# Substitutions in a minibinder against YbeY

The target is the endoribonuclease YbeY from Verrucomicrobiota.

Target sequence: MVEPEIRTRPSMNLEVDNSSLGISLVISNLHPRLFLCETRLEEFFQSVLSLYPNGPQGDLSIVFMEREAHNKLHGEFLNDYRPTDVITFPPDPEEGMAGEICVSVEQADEESRARDIPFAREMSLYLIHGWLHLVGFDDIEKVEQQQMRFEEERSLQYVNKLGVWPDFSLAPAAS

Starting minibinder: DEEERRRSRRDLRKLIRIFARLYIEITRIARESEDVEEAKKKARKIFDEILKEDGIDDPEYREKLERLFEFLLDMIIKRR

In silico complex, binder last:
């Protein structure tokens, strides 16, 4: 169970300084068909992190996985409070970890197709959702779900305003 | 008992981290090695080092990690 930490919404500041102080992004792309630009992904995360200045500090590990491995991880370790599309590992200050976010790439591909939205948009939502869990938001209770949806939308709107969408694409499986 | 539950949760999170770390390391080994048998030896060496570092004493958890290690070998190295 992740220990939640509830924070007051920060004031909007368009002249955002390096609000990622104490966060180091560690990106691991373990999916052979996923293409991403690390610079774009870092810009995306900088914008999202700036909305939560009191969030966890340290290394933030982002892992993109094939479905088989993601499902194995979930099935072996059963985490009833996490969605099956994203697995988060909570902050660990003793180890210098802000947390870890593990994403099922095929799940994002399927959901984006089912909802007729861009793949990169679904991937961005998964990352924001995972980060919000690490900040201390949860989605077990209905009131919490409403707050989570609000924070997701606020983050997505800010990303859109700044034009810092990550550059994700997925090559076809038949190749 | 409250303390036993805390220890169990801490152990579970450690096991999840080990699995993710193994996945990352085995993927790297597979990309660097062209010889399947060499890759398997390197992977086993890293797995043994991680177990030694983390001090997992519970035989059930060690057996689970062994099964997860074999799963990763099969998925990443042997199927390539």
């Amino acid at each position: 169970m992740v220990e939640p930490e509830i924070r007051t919404r920060p004031s909007m500041n368009l002249e955002v300084d390096n609000s990622s102080l104490g966060i180091s992004l560690v990106i691991s792309n373990l999916h052979p068909r996923l293409f991403l630009c690390e610079t774009r992904l870092e810009e995306f995360f900088q914008s999202v992190l700036s909305l939560y200045p009191n969030g966890p500090q340290g290394d933030l590990s982002i892992v993109f996985m094939e479905r088989e491995a993601h499902n194995k991880l979930h099935g072996e370790f059963l985490n009833d409070y996490r969605p099956t599309d994203v697995i988060t590992f909570p902050p660990d200050p003793e180890e210098g970890m802000a947390g870890e976010i593990c994403v099922s790439v095929e799940q994002a591909d399927e959901e984006s197709r089912a909802r007729d939205i861009p793949f990169a948009r679904e991937m961005s939502l998964y990352l924001i959702h995972g980060w919000l869990h690490l900040v201390g938001f949860d989605d077990i209770e209905k009131v919490e779900q409403q707050q989570m949806r609000f924070e997701e939308e606020r983050s997505l709107q800010y990303v859109n305003k700044l034009g810092v969408w990550p550059d994700f694409s997925l090559a076809p499986a038949a190749s | 008992d409250e303390e036993e539950r805390r220890r169990s949760r801490r152990d579970l999170r450690k096991l999840i981290r080990i699995f993710a770390r193994l996945y990352i390391e085995i993927t790297r080994i597979a990309r660097e090695s062209e010889d399947v048998e060499e890759a398997k030896k390197k992977a086993r060496k890293i797995f043994d080092e991680i177990l030694k570092e983390d001090g997992i004493d519970d035989p059930e958890y060690r057996e689970k990690l062994e099964r997860l290690f074999e799963f990763l070998l099969d998925m990443i190295i042997k199927r390539r």

The structures and binding effects described here, however plausible, are computed predictions and not measurements.

## Round 1: Met75 to Leu

In the Met75 to Leu variant, the interaction with the target is predicted to be preserved. Met75, in the binder's third helix, rests against the target's Glu68 and Ala69, and leucine does the same. Either medium-sized hydrophobic side chain apparently covers this spot. The starting sequence remains the best design so far.

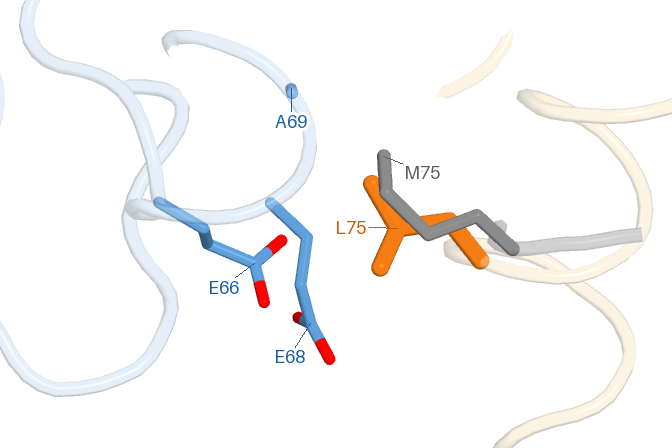
Met75 to Leu near target Glu66, Glu68 and Ala69, with the old side chain gray, the new one orange and target residues blue. Each close-up shows one of several predicted models, with close polar atoms joined by dashes; the text follows the consensus of the predictions, so the two can differ.

## Round 2: Leu68 to Phe

The predicted binding outlook for Leu68 to Phe is neutral. From the third helix, leucine touches the target's Lys72, Glu76 and Phe77. Phenylalanine keeps Lys72 and Phe77 but loses Glu76, so the larger ring seems to fit without adding anything useful. Leu68 stays.

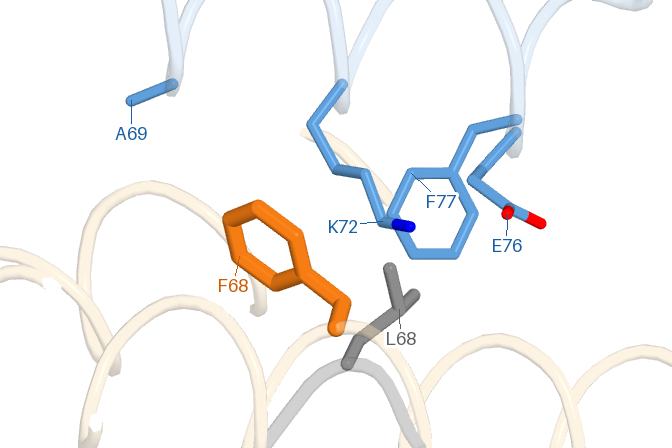
Leu68 to Phe beside target Lys72, Glu76 and Phe77.

## Round 3: Arg17 to Phe, Lys64 to Ala, Arg79 to Asn

The computed outcome of these substitutions for target engagement is essentially no change. Arg17, in the first helix, gives up a salt bridge to the target's Asp92, and in a shifted pose phenylalanine meets the target's Met97 and Glu100. In the third helix, Lys64 only grazes target Glu76 and Phe77, whereas alanine settles against Phe77. Position 79 makes no lasting contact either way. Gains and losses may cancel, and none of the substitutions is kept.

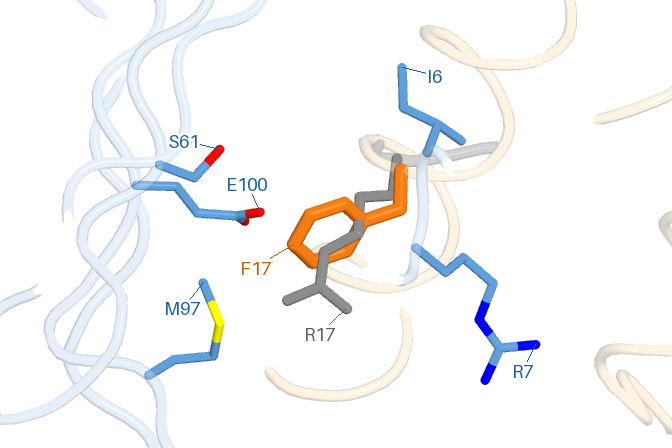
Arg17 to Phe near target Met97 and Glu100, with the old binder laid onto the new pose.

## Round 4: Arg9 to Lys, Lys64 to Glu

As far as binding the target goes, this pair is predicted to be neutral. Arg9, in the first helix, has no persistent contact, and Lys64 is peripheral. Glutamate would put a negative charge near the target's Glu76, but the variant cannot be placed reliably, so contacts cannot explain the result. Neither substitution is retained.

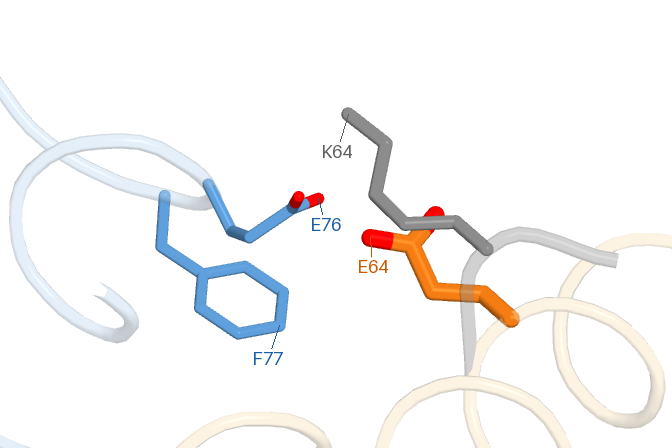
Lys64 to Glu near target Glu76 and Phe77.

## Round 5: Leu15 to Met, Tyr23 to Lys, Phe71 to Tyr

This variant is expected to engage the target less strongly than the best design so far. In the first helix, Leu15 normally touches target Phe77, and Tyr23 covers target Leu30, Met65 and Ala69. Phe71, in the third helix, lies across target Glu68, Ala69 and Lys72. The variant has no dependable pose. A charged lysine facing a hydrophobic patch is a plausible cause, though the three effects cannot be separated. All are discarded.

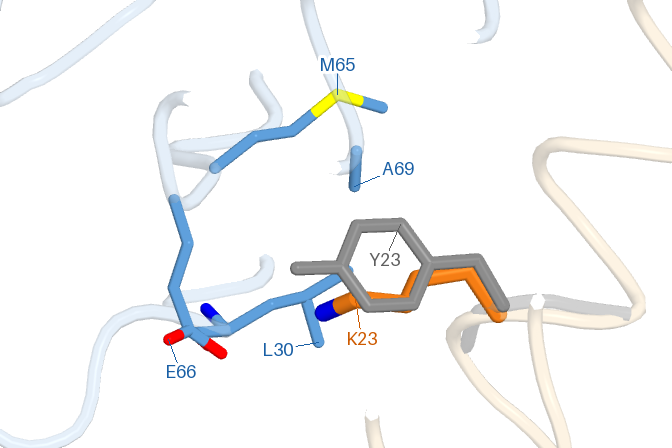
Tyr23 to Lys near target Leu30, Met65 and Ala69, with the variant laid onto the earlier design's pose.

## Round 6: Phe71 to Leu, Arg79 to Asp

In this double variant, the modelled interaction is weakened. Its placement is uncertain, leaving only the old contacts to reason from. Leucine lacks the flat face that Phe71 lays over target Ala69 and the aliphatic stems of Glu68 and Lys72. Arg79 has no stable partner, but aspartate would add negative charge toward an acidic part of the target. Either could matter, and both are dropped.

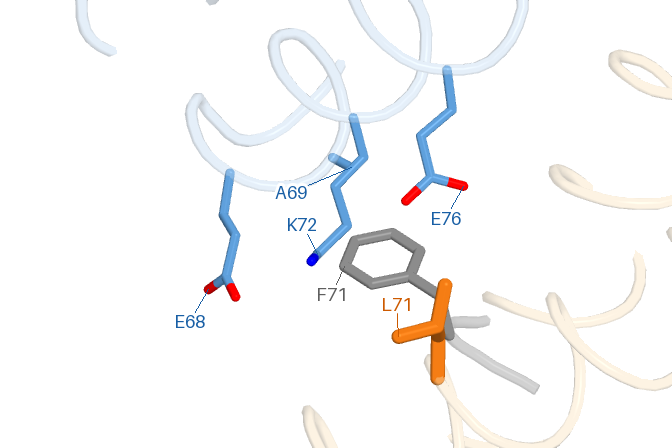
Phe71 to Leu beside target Glu68, Ala69 and Lys72.

## Round 7: Arg13 to Phe, Leu68 to Phe, Phe71 to Lys

The computed binding outlook for this combination is negative. Arg13, in the first helix, only brushes the target's Pro90, and Leu68 to Phe is neutral alone. Suspicion therefore falls on position 71, where a ring gives way to a positive charge beside the target's Lys72. With no trustworthy pose, that remains an inference. The starting design stands.

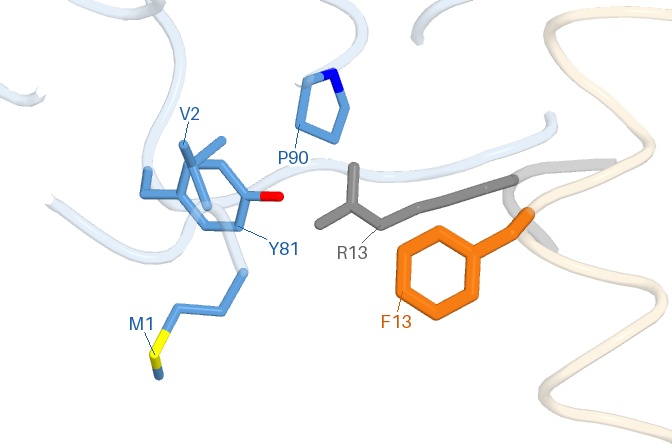
Arg13 to Phe near target Tyr81 and Pro90, with the variant laid onto the earlier design's pose.

## Round 8: Leu15 to Met, Phe19 to Lys, Tyr23 to Arg

The predicted outcome of these substitutions for engagement is a loss. Phe19, in the first helix, ordinarily sits against the target's Leu73 and Phe77, while its neighbors Leu15 and Tyr23 extend the hydrophobic contact. Replacing both rings with charged side chains probably spoils this face, although the variant's pose is unresolved and no single substitution can be blamed. None is carried forward.

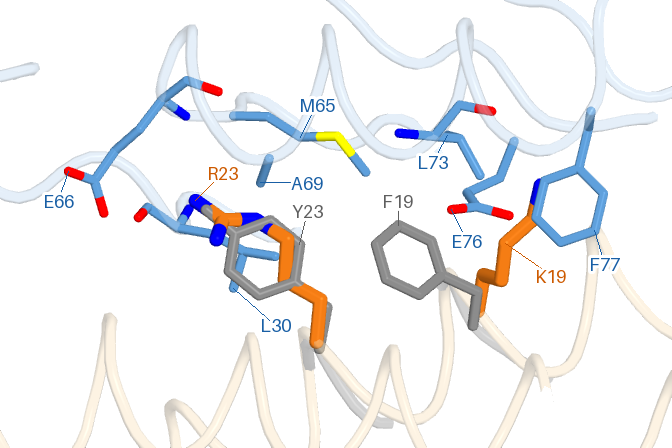
Tyr23 to Arg and Phe19 to Lys near target Leu30, Met65, Leu73 and Phe77, with the variant laid onto the earlier design's pose.

## Round 9: Tyr23 to His, Met75 to Arg

For target binding, these two substitutions are modelled as neutral. The pose shifts, and histidine leaves tyrosine's patch to touch target Val63 and hydrogen-bond to Glu100. Arg75 trades methionine's packing for a salt bridge with target Glu66. The binder's Phe19, Ile24 and Thr27 pick up target Phe89, Ser61 and Val26, respectively, while Phe71 loses target Glu68. This looks like a different arrangement of similar quality, and it is not adopted.

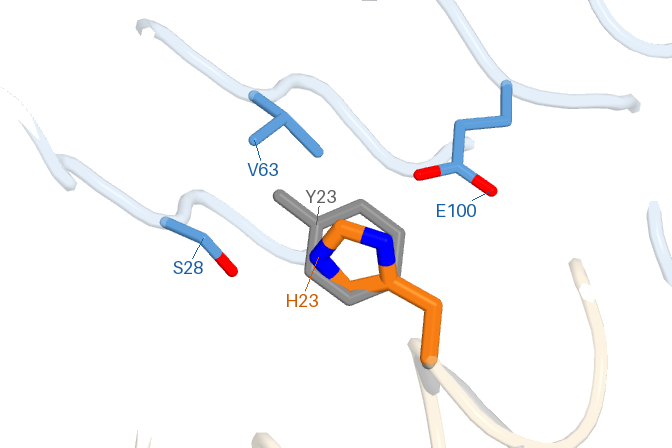
Tyr23 to His near target Val63 and Glu100, with the old binder laid onto the new pose.

## Round 10: Arg17 to Lys, Lys64 to Leu

This variant is predicted to engage the target about as strongly as the best design so far. Lysine at 17 keeps the charge but not the salt bridge to target Asp92, while Leu64 makes fuller contact with target Glu76 and Phe77. As in round 3, either the bridge matters little or new packing offsets its loss. Both original residues stay.

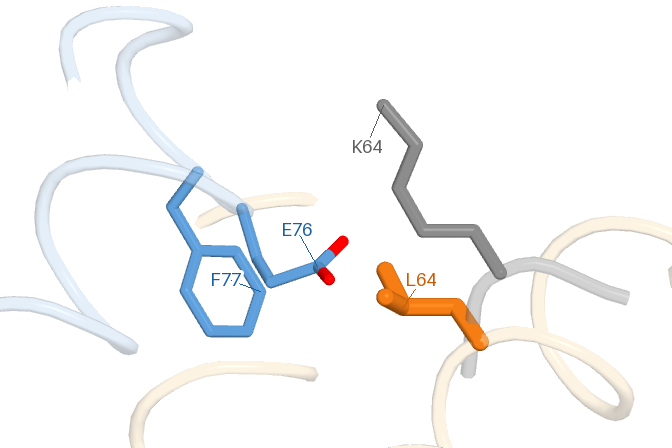
Lys64 to Leu beside target Glu76 and Phe77.

## Round 11: Ala20 to Ile, Leu68 to Gln

In this variant, the predicted interaction with the target is greatly strengthened. Ala20, in the first helix, hardly reaches the target's Phe89 and Glu100, whereas the larger isoleucine presses against Phe89. Gln68 keeps leucine's contact with target Phe77, loses Lys72 and adds a hydrogen bond to Glu76. The pose also shifts, and the binder's Tyr23 gains a hydrogen bond to the backbone of target Glu66.

Each new side chain seems matched to its partner, hydrophobic against a ring and polar against a carboxylate, but the credit cannot be divided. This becomes the best design so far.

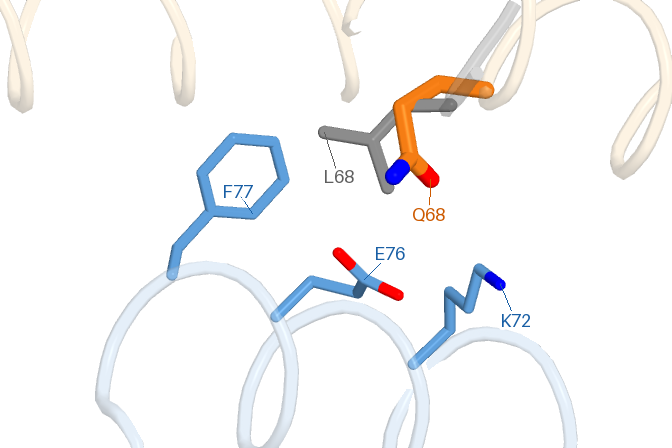
Leu68 to Gln beside target Lys72, Glu76 and Phe77.

## Round 12: Phe71 to Arg

For Phe71 to Arg, the predicted binding outlook is strongly negative. The ring's contacts with target Glu68, Ala69 and Lys72 give way to a complex with no reliable pose. Although arginine could in principle pair with a nearby glutamate, this lone substitution suggests that the site needs phenylalanine's nonpolar surface. Phe71 stays.

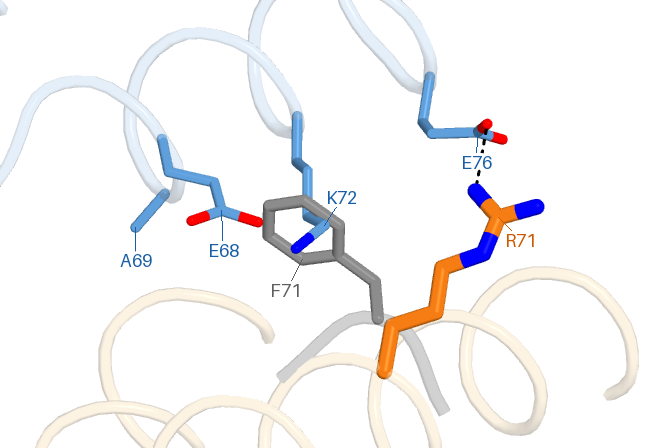
Phe71 to Arg near target Glu68, Ala69, Lys72 and Glu76.

## Round 13: Phe19 to Tyr

The modelled outcome of Phe19 to Tyr for engagement is an improvement. Phenylalanine contacts the target's Lys72, Leu73 and Phe77. Tyrosine keeps the first two and hydrogen-bonds to the backbone of target Ala69, while the binder's Lys64 gains a salt bridge with target Glu76. The benefit probably comes from retaining a ring while adding a hydroxyl that has a partner. Tyr19 joins Ile20 and Gln68 in the best design so far.

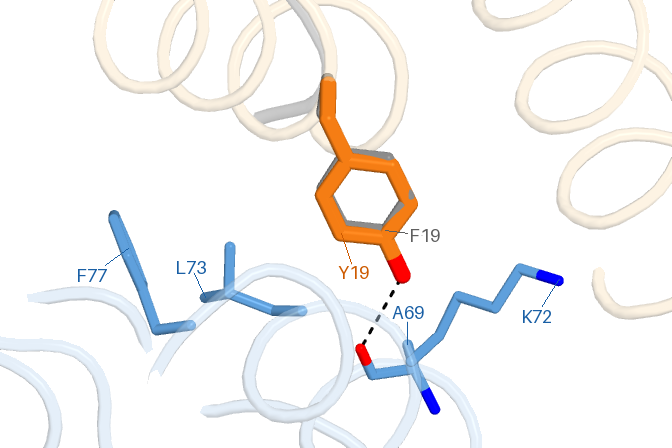
Phe19 to Tyr beside target Ala69, Lys72, Leu73 and Phe77.

## Round 14: Phe71 to Asp

As far as binding goes, Phe71 to Asp is predicted to be highly detrimental. Aspartate forms a salt bridge with the target's Lys72, but the ring's packing disappears, and the binder's Tyr19 also loses its contact with Lys72. An exposed ion pair seems a poor exchange for burying nonpolar surface. Phe71 is again retained.

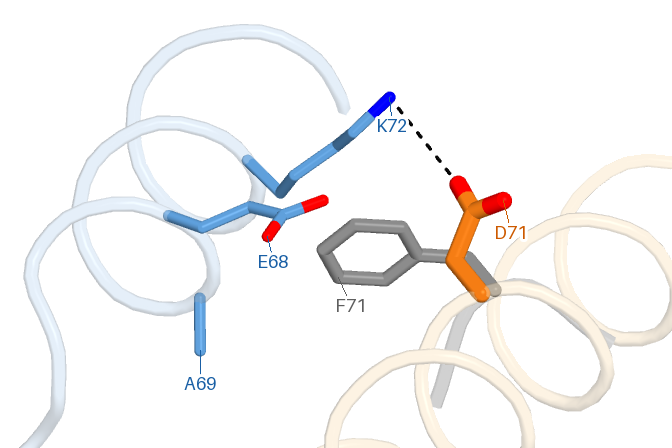
Phe71 to Asp beside target Glu68, Ala69 and Lys72.

## Round 15: Leu12 to Arg, Ala30 to Phe, Leu65 to Met

This variant is computed to engage the target more strongly than the best design so far. In the first helix, Arg12 only skims the target's Phe77, which leucine lay against, and position 30 has no consistent contact before or after. In the third helix, Met65 reaches Phe77 where Leu65 had no steady partner.

Elsewhere, the binder's Tyr23 adds a hydrogen bond to target Glu66. Arg79 gives up a salt bridge it had acquired with target Glu68, touches Pro32 and hydrogen-bonds to the backbone of Leu30. The contacts do not reveal which substitution is responsible, and all three are kept.

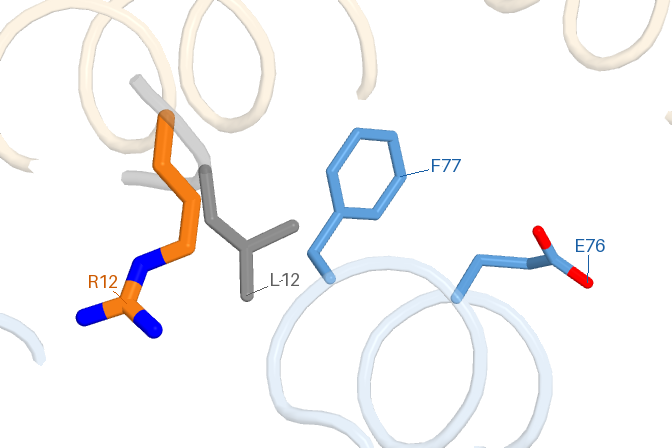
Leu12 to Arg near target Glu76 and Phe77.

## The final design

The best design overall carries Leu12 to Arg, Phe19 to Tyr, Ala20 to Ile, Ala30 to Phe, Leu65 to Met and Leu68 to Gln. It is predicted to bind far better than the starting design, with a confidently modelled interface.

Final sequence: DEEERRRSRRDRRKLIRIYIRLYIEITRIFRESEDVEEAKKKARKIFDEILKEDGIDDPEYREKMERQFEFLLDMIIKRR

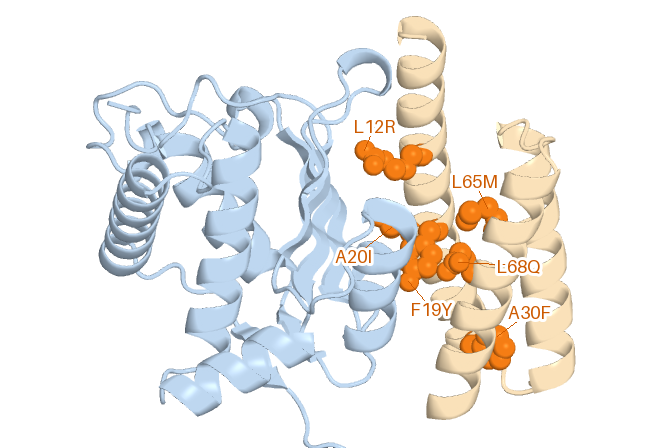
The whole final complex, with the target pale blue, the binder pale orange and side chains that differ from the start shown as orange spheres.

## What the target wants from a binder

The predictions favor a hydrophobic face built from the binder's first and third helices. Leu15, Ile16, Tyr19, Lys64, Met65 and Gln68 gather around the target's Phe77. Ile16 and Ile20 cover target Phe89, while Tyr23, Ile24 and Thr27 meet target Leu30.

The clearest preferences are phenylalanine at binder position 71, over target Glu68, Ala69 and Lys72, and tyrosine at 19, which combines packing with a backbone hydrogen bond. Tyr23 plays a similar double role. Isoleucine at 20 and glutamine at 68 are favored as a pair, although Gln68's hydrogen bond is absent from the final model. Position 75 accepts methionine or leucine.

Charged side chains appear to suit the rim, where Arg17, Lys64 and Arg79 pair with the target's Asp92, Glu76 and Glu66, though none is shown to be essential. Above all, the predictions argue against trading Phe71 for a charged residue, even one that makes a salt bridge. More tentatively, since these come only in combinations, they also disfavor lysine at 19 and lysine or arginine at 23.